Mutating a nanobody against a fasciclin domain-containing protein, round by round

Our target was the fasciclin domain-containing protein from Polaromonas sp., possibly one domain of it: MLNRRFLIIVTALTALAGCATPSNPVSVADAIAAKPQLSTLSSLLAKSGLADSLKESGPFTVFAPSNEAFAKVPAKIMEGLTSDPAKLKAVLSYHVIAGKLMAADIKNGNSKTVNGASIALAKAGDFVTVEEALVQTPDIRAGNGVVHIVDSVLLPPASR
The starting nanobody, numbered straight along its chain, was: QVQLQESGGGLVQPGGSLRLSCAASGTTFSYSLMGWYRQAPGKERELVASIFRLGTTIYAESVEGRFTISRDNVKNTLYLQMNSLKPEDTAMYYCRDLRTNSWGQGTQVTVSS

Structure prediction before any mutation:
């Protein structure tokens, strides 16, 4: 006769296994698309065709205006951007540096953008500015670069 | 390591055309954001045009509609077609791989009557 001993089967489900959880988005475009406060930028990147370009190997640094930053742009300027794909691409590419710049690596001076025009970077203690914009949330990492959320839209000299 | 070699510069009359080429050697051209830059005497080097791996282009306002950037990812060659050339287009023209921050030695373009 079989002896029915109690095997206490501990159902301690090891909760975890989640070794496949990605810690960072694959691209800066994906990082931007994942943030609700960047939804305006994400939509404009898609409209301009730069969203797919920012999925390339990079590295890229994106100074990403928040939805609140876009709300401060005069309506006439926004209408001009949304009705002219070439102008939209020029303005959006002014927010992109070819290279990886973490906030700790930012130094006072000018950097060339993908637009070709320079942007002025400044750092004072923990504060980083890009032209007249303040970096609100630095160092959002992606597989192909980094995103910094800024409080104002950057306008290249030709659009001012 | 990427090596870039420009060619196709020369002397041309106003309204003329030139085609620049940049031959890339090395491992990463087909993955790189590429660009043409120029530097006139006494001026800073400026972007002329750039092109993403998959063909999205960006132009300086001063050349838009006159210049066309293109790339051949099989031959690892970057091109700049320059039409309706003006004296202010006179400069040394440089090829750049923006991924590696590599530059060519440049090719001179002179637009003069």
């Amino acid at each position: 006769m079989l002896n029915r001993r109690f095997l206490i089967i501990v159902t301690a489900l090891t909760a975890l296994a989640g070794c496949a959880t990605p810690s960072n988005p694959v691209s800066v475009a994906d990082a931007i698309a994942a943030k609700p406060q960047l939804s305006t930028l994400s939509s404009l990147l898609a409209k301009s065709g730069l969203a797919d370009s920012l999925k390339e190997s990079g590295p890229f640094t994106v100074f990403a205006p928040s939805n609140e930053a876009f709300a401060k742009v005069p309506a006439k300027i926004m209408e001009g951007l949304t009705s002219d794909p070439a102008k939209l691409k020029a303005v959006l590419s002014y927010h992109v540096i070819a290279g990886k710049l973490m906030a700790a690596d930012i130094k006072n001076g000018n950097s060339k953008t993908v637009n070709g025009a320079s942007i002025a970077l400044a750092k004072a203690g923990d504060f980083v500015t890009v032209e007249e914009a303040l970096v609100q949330t630095p160092d959002i990492r992606a597989g192909n670069g980094v995103v910094h959320i800024v409080d104002s839209v950057l306008l290249p000299p030709a659009s001012r | 390591q990427v090596q870039l070699q420009e060619s196709g510069g020369g002397l041309v009359q106003p309204g003329g055309s030139l085609r620049l080429s940049c031959a890339a050697s090395g491992t990463t051209f087909s993955y790189s954001l590429m660009g043409w830059y120029r530097q006139a005497p006494g001026k800073e080097r400026e972007l002329v045009a750039s092109i993403f791996r998959l063909g999205t282009t960006i132009y300086a306002e001063s050349v838009e509609g006159r210049f066309t950037i293109s790339r051949d990812n099989v031959k690892n060659t970057l091109y700049l077609q320059m039409n309706s050339l003006k004296p202010e287009d006179t400069a040394m023209y440089y090829c750049r791989d923006l991924r590696t921050n590599s530059w060519g030695q440049g090719t001179q373009v002179t637009v003069s009557s």
Every structure and every binding effect I describe was computed, not measured at the bench.

The first round took the starting design as the reference and made R53S/L98Q/R99A. In the nanobody's second loop, CDR2, Arg53 made a backbone hydrogen bond to target Glu56 and lay against it. In CDR3, Leu98 sat on target Ala98, while Arg99 only grazed Ser57, Gly58 and Pro59. Annotation for R53S/L98Q/R99A: predicted affinity-reducing. The reference stayed. Ser53 kept the backbone bond and added a hydrogen bond to Glu56, and Gln98 still touched Ala98, but Ala99 held nothing steadily. Putting a polar side chain on Ala98 may have cost something, though the three mutations can't be separated.

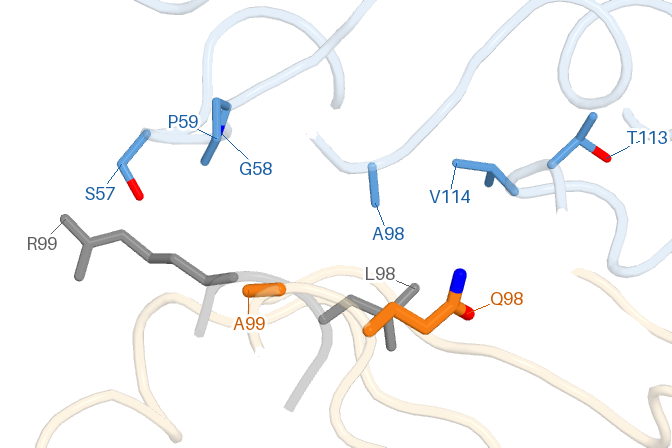
R99A and L98Q beside target residues Ser57, Gly58, Pro59 and Ala98, with the old side chains gray, the new ones orange and the target's residues blue. In every panel, a dashed line is a polar contact in that particular model; only those that persist from model to model count as bonds in the text.

Next came T57A, alone, in CDR2. Thr57 gave a backbone hydrogen bond to target Lys89. The T57A change was predicted to be neutral for binding, so the reference was kept. Ala57 made the same backbone bond, which probably explains the result: the part of the residue doing the work had not changed.

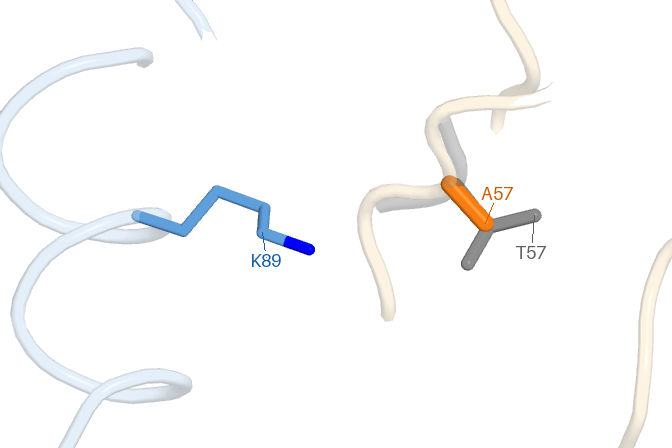
T57A next to target Lys89.

The third round combined F52T/I58P/L98H. Phe52, in CDR2, packed against target Leu50, Ser53, Glu56, Phe60 and Val114; Ile58 lay on Lys89, and Leu98 on Ala98. Scoring of F52T/I58P/L98H against the target placed it far below the reference in predicted binding, and the reference stood. The model could no longer place the nanobody with confidence, so there were no new contacts to read. Swapping a large aromatic ring for small, polar threonine is one likely contributor among three.

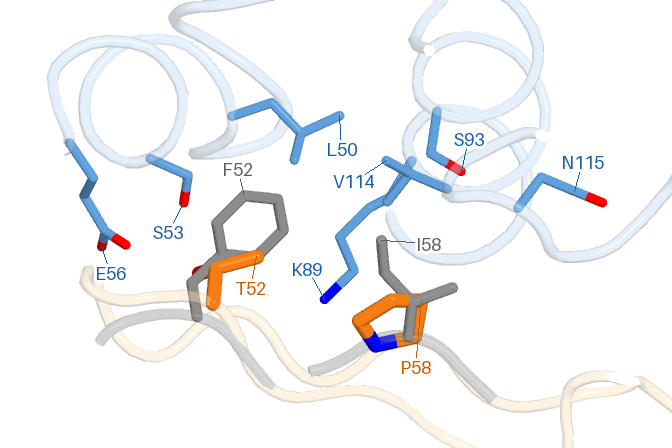
F52T and I58P, laid onto the earlier design's pose, near target residues Leu50, Glu56, Lys89 and Val114.

Then Phe52 was tested by itself, with F52W. The ring to be replaced was the one resting on Leu50, Ser53, Glu56, Phe60 and Val114. Annotation for F52W: predicted strongly affinity-reducing. The reference was unchanged, and no reliable placement came out for Trp52. Tryptophan is also aromatic, but bulkier, so my inference is that the site had little room for extra size.

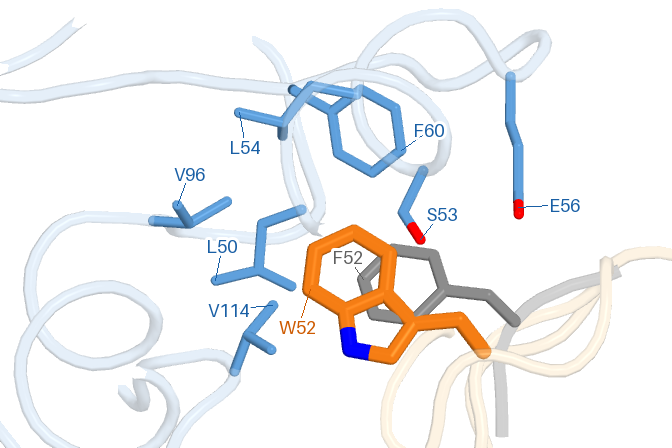
F52W among target residues Leu50, Ser53, Glu56, Phe60 and Val114.

Round five moved to CDR1 with L33I. Leu33 packed against target Val114. The L33I change was predicted to hurt binding badly, and we kept the reference. Its pose was not trustworthy either. Leucine and isoleucine are equally greasy and equal in size, so the branching of the side chain may have mattered, but the contacts alone don't explain so large a drop.

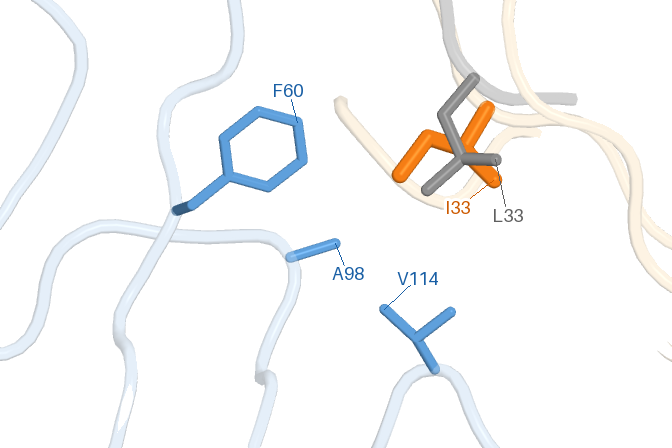
L33I near target residues Phe60, Ala98 and Val114.

Back to position 52, this time with F52H, again replacing the phenylalanine that touched Leu50, Ser53, Glu56, Phe60 and Val114. Scoring of F52H against the target placed it far below the reference in predicted binding, so nothing was carried forward. The model gave no dependable contacts for His52. Histidine has a ring, but a smaller and more polar one, which probably suited the greasy residues here less well.

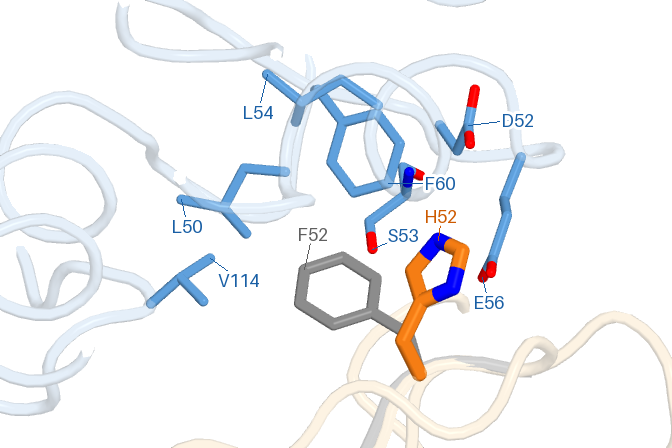
F52H, laid onto the earlier design's pose, near target residues Leu50, Glu56, Phe60 and Val114.

The seventh round was Y31R/R53E/T57I. Tyr31, in CDR1, just brushed target Ser57; Arg53 bonded through its backbone to Glu56 and lay on it; Thr57 held Lys89 through its backbone. Annotation for Y31R/R53E/T57I: predicted strongly affinity-reducing. The reference remained, and the new side chains could not be placed reliably. R53E set a negative charge near the negative Glu56, so repulsion is a reasonable suspect, but no variant isolated it.

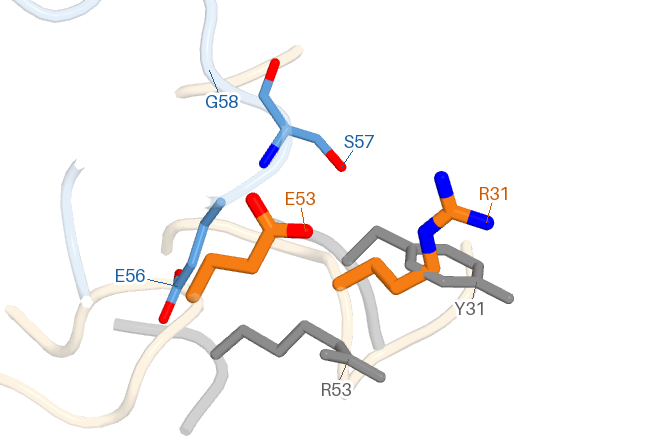
R53E and Y31R, laid onto the earlier design's pose, near target residues Glu56, Ser57 and Gly58.

Next was F52M/L98V/R99E. Phe52 had its usual greasy neighbors, along with Ser53 and Glu56; Leu98 lay on Ala98; Arg99 skimmed Ser57, Gly58 and Pro59. The F52M/L98V/R99E change was predicted to hurt binding badly, and the reference held. Again, no pose could be trusted. Methionine is nonpolar but lacks the aromatic ring, which may have been part of the trouble.

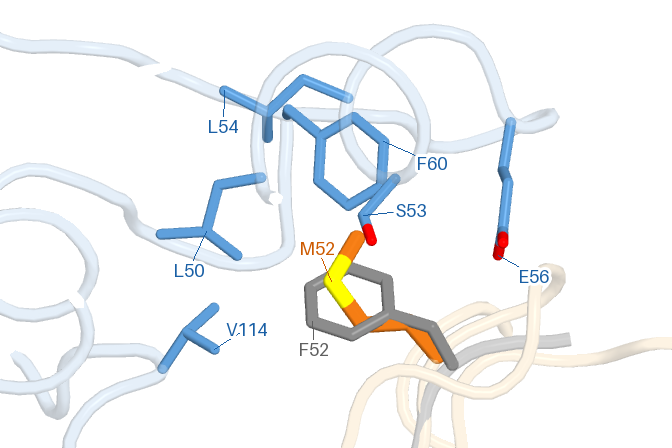
F52M, laid onto the earlier design's pose, near target residues Leu50, Glu56, Phe60 and Val114.

The ninth round was Y31W/T56R/I58P. Tyr31 lightly touched Ser57, Thr56 hydrogen-bonded to target Ser53, and Ile58 packed on Lys89. Scoring of Y31W/T56R/I58P against the target placed it far below the reference in predicted binding, and the reference stayed. The interface could not be modelled confidently. T56R replaced a small side chain with a long, charged one where a hydrogen bond had been, a plausible but unproven cause.

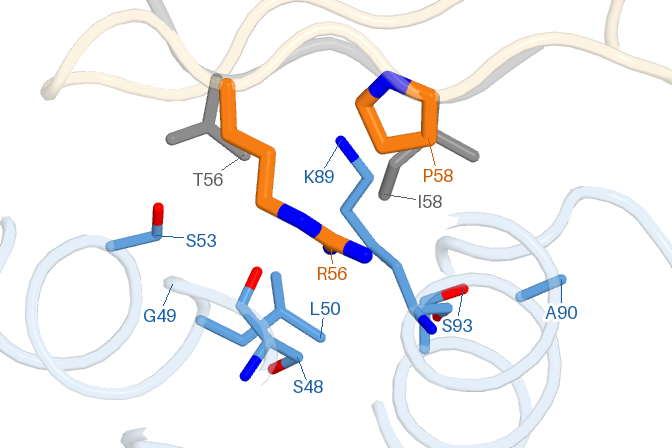
T56R and I58P, laid onto the earlier design's pose, near target residues Ser53, Lys89 and Ser93.

We returned to CDR1 for L33M, with Leu33 still resting on Val114. Annotation for L33M: predicted affinity-reducing, though not as severely as L33I. The reference was not replaced. Met33 kept its contact with Val114, and Ile58 gained contacts with Val114 and Asn115. More contact did not mean better predicted binding; perhaps the longer, more flexible methionine fitted less neatly.

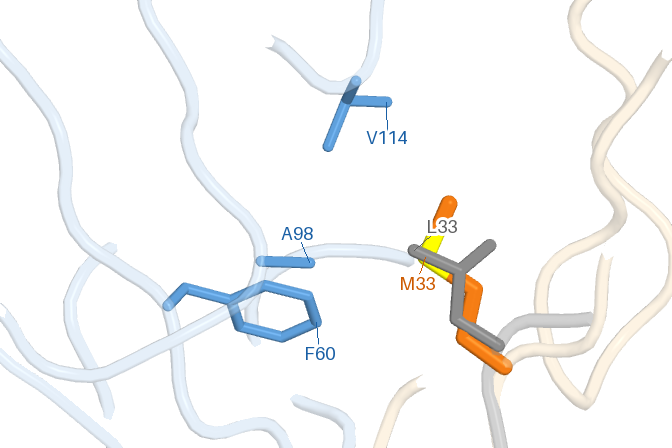
L33M near target residues Phe60, Ala98 and Val114.

I58V came next, a trim of the CDR2 side chain that lay on Lys89. The I58V change was predicted to hurt binding badly, and it was not adopted. No confident contacts remained to compare. Valine is also greasy but slightly smaller, so lost packing is the likely reason, although the size of the drop is more than that contact explains.

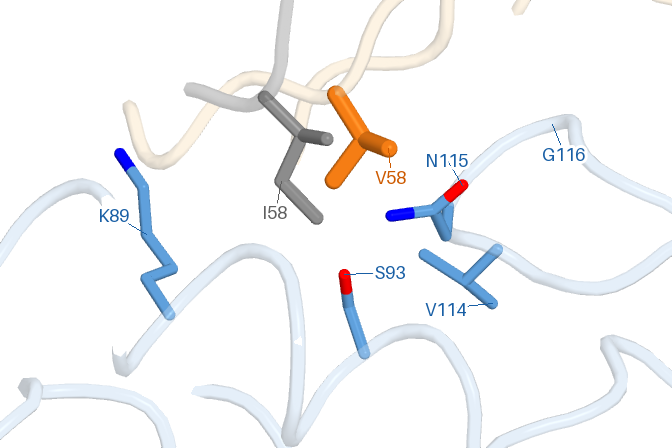
I58V near target residues Lys89, Ser93, Val114 and Asn115.

The twelfth round was R53A/R99F/N101D. Arg53 touched Glu56 through both its backbone bond and its packing, Arg99 only grazed Ser57, Gly58 and Pro59, and Asn101, also in CDR3, had no steady contact. Scoring of R53A/R99F/N101D against the target placed it above the reference in predicted binding, so all three mutations were carried forward. Ala53 kept the backbone bond, and Phe99 now packed on Gly58, Pro59, Phe60 and Ala98. Asp101 still touched nothing steadily, and Ile58 lost Lys89. An aromatic ring among largely nonpolar neighbors probably helped, but the three mutations came as a package.

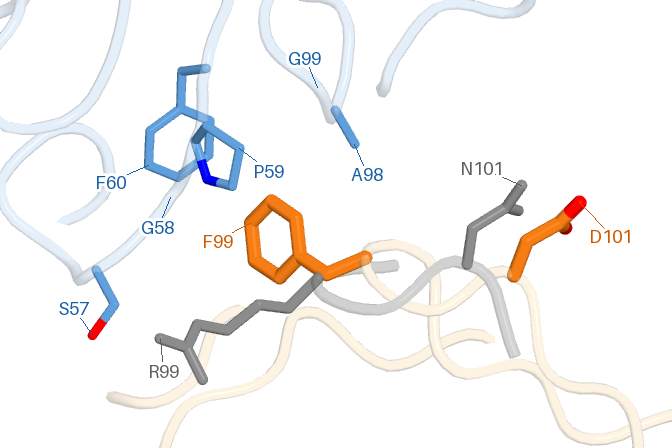
R99F and N101D near target residues Gly58, Pro59, Phe60 and Ala98.

On that new reference we made L54R. Leu54, in CDR2, had a backbone hydrogen bond to Glu56 and packed against it. Annotation for L54R: predicted affinity-enhancing. It became the reference. Arg54 kept both contacts, and Ile58 was back on Lys89. The likely reason is charge: a positive side chain now faced a negative one.

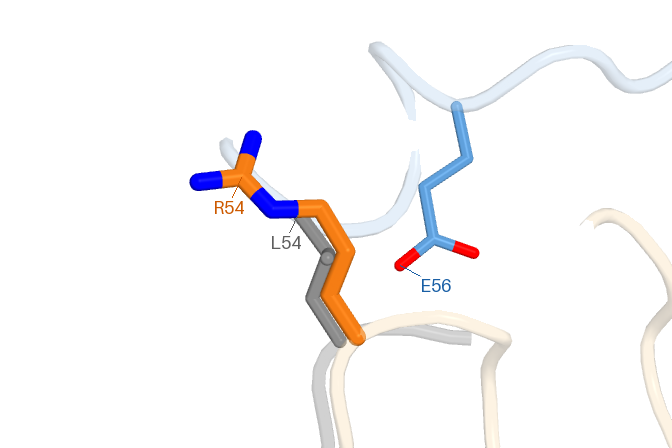
L54R beside target Glu56.

The next round was Y31W/F52D/L98N. Tyr31 brushed Ser57, Phe52 filled its site around Leu50, Phe60 and Val114 and also touched Ser53 and Glu56, and Leu98 packed on Ala98. The Y31W/F52D/L98N change was predicted to hurt binding badly, so the reference stood. No placement was reliable. F52D put a negative charge among greasy residues and near Glu56, an obvious suspect, though it had company.

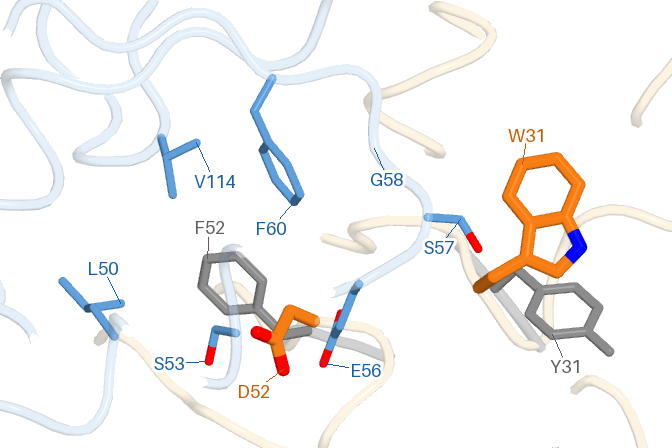
F52D and Y31W, laid onto the earlier design's pose, near target residues Leu50, Glu56, Ser57 and Phe60.

Then F52L/I58V/L98F, three greasy-for-greasy swaps. Phe52 still packed on Leu50, Ser53, Glu56, Phe60 and Val114, Ile58 on Lys89, and Leu98 on Ala98. Scoring of F52L/I58V/L98F against the target placed it far below the reference in predicted binding, and none was kept. The new contacts could not be modelled with confidence. I58V had already done badly alone in the earlier background, so it may have contributed here; greasiness by itself was evidently not enough.

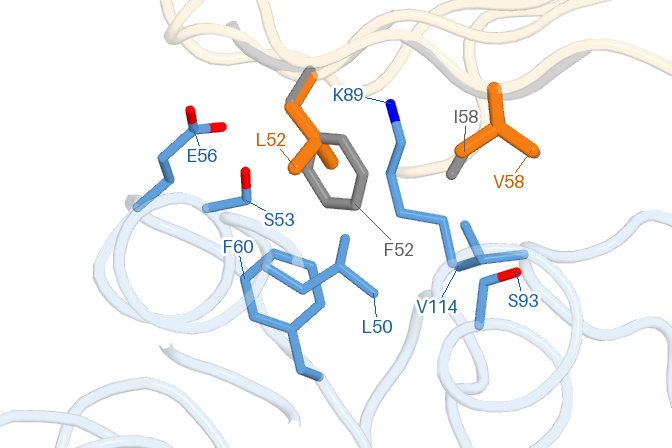
F52L and I58V, laid onto the earlier design's pose, near target residues Leu50, Phe60, Lys89 and Val114.

F52Y/I58E/F99H followed. Phe52 and Ile58 had the contacts just described, and Phe99 lay on Gly58, Pro59, Phe60 and Ala98. Annotation for F52Y/I58E/F99H: predicted strongly affinity-reducing. The reference stayed, with no dependable pose for the variant. All three mutations added polarity to greasy side chains, which probably didn't suit these contacts, but their shares are unknown.

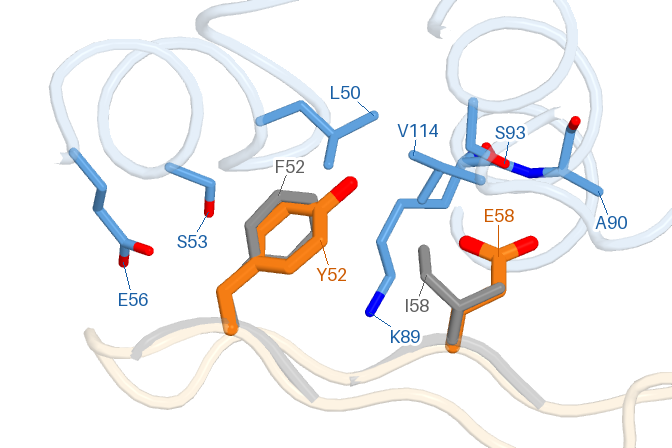
F52Y and I58E, laid onto the earlier design's pose, near target residues Leu50, Glu56, Lys89 and Val114.

T57A was then repeated on the improved reference, where Thr57 still bonded to Lys89 through its backbone. The T57A change was again predicted to be neutral for binding, and was not carried forward. Ala57 kept that backbone bond, which fits the idea that the threonine side chain contributed little.

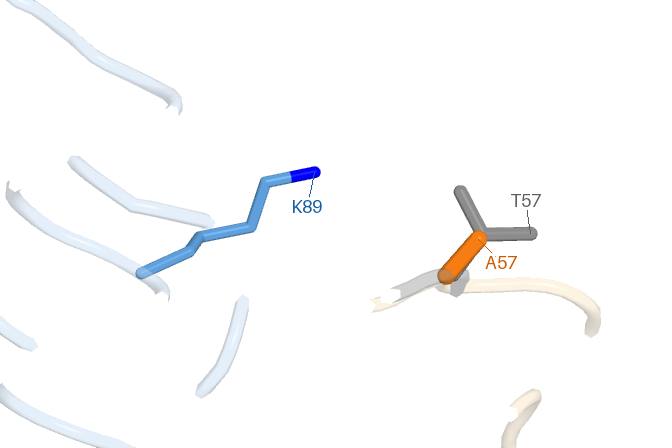
T57A next to target Lys89.

Y31K was tried next, alone, at the CDR1 position where tyrosine barely reached Ser57. Scoring of Y31K against the target placed it above the reference in predicted binding, and it became the new reference. Lys31 touched Ser57 just as lightly, so the contacts don't explain the gain. The added positive charge may have helped at longer range, but that is a guess.

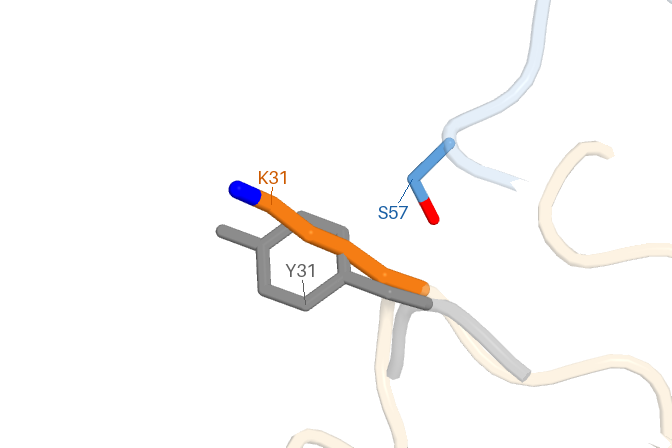
Y31K beside target Ser57.

That was the best design of the series, carrying Y31K/R53A/L54R/R99F/N101D and predicted to bind far better than the start: QVQLQESGGGLVQPGGSLRLSCAASGTTFSKSLMGWYRQAPGKERELVASIFARGTTIYAESVEGRFTISRDNVKNTLYLQMNSLKPEDTAMYYCRDLFTDSWGQGTQVTVSS

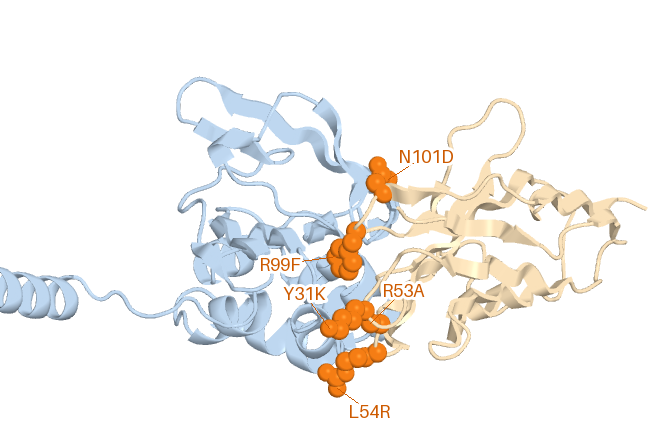
The whole final complex, with the target pale blue, the nanobody pale orange and the side chains that differ from the start shown as orange spheres.

So what does this target want from a binder? The predictions favor phenylalanine at position 52, against Leu50, Phe60 and Val114: tryptophan and histidine each failed alone, and every other replacement failed in company. They favor leucine at 33 and isoleucine at 58, where even close relatives did worse. Leucine at 98 is worth keeping on Ala98, with some doubt, because it was only ever changed alongside other residues.

Around target Glu56, the predictions favor arginine at 54 and the backbone bonds from 53 and 54. Alanine at 53 was acceptable within a winning set; glutamate there is best avoided, though it was never tested alone. Phenylalanine at 99 looks promising against Pro59 and Phe60, with the same caution about its partners. Lysine at 31 was favored for reasons the contacts don't show. Position 57 tolerated alanine, so it offers some freedom, while Thr56 is safer left to its hydrogen bond with Ser53. Above all, avoid putting polar or charged side chains into the greasy contacts, and don't assume that one greasy side chain can stand in for another.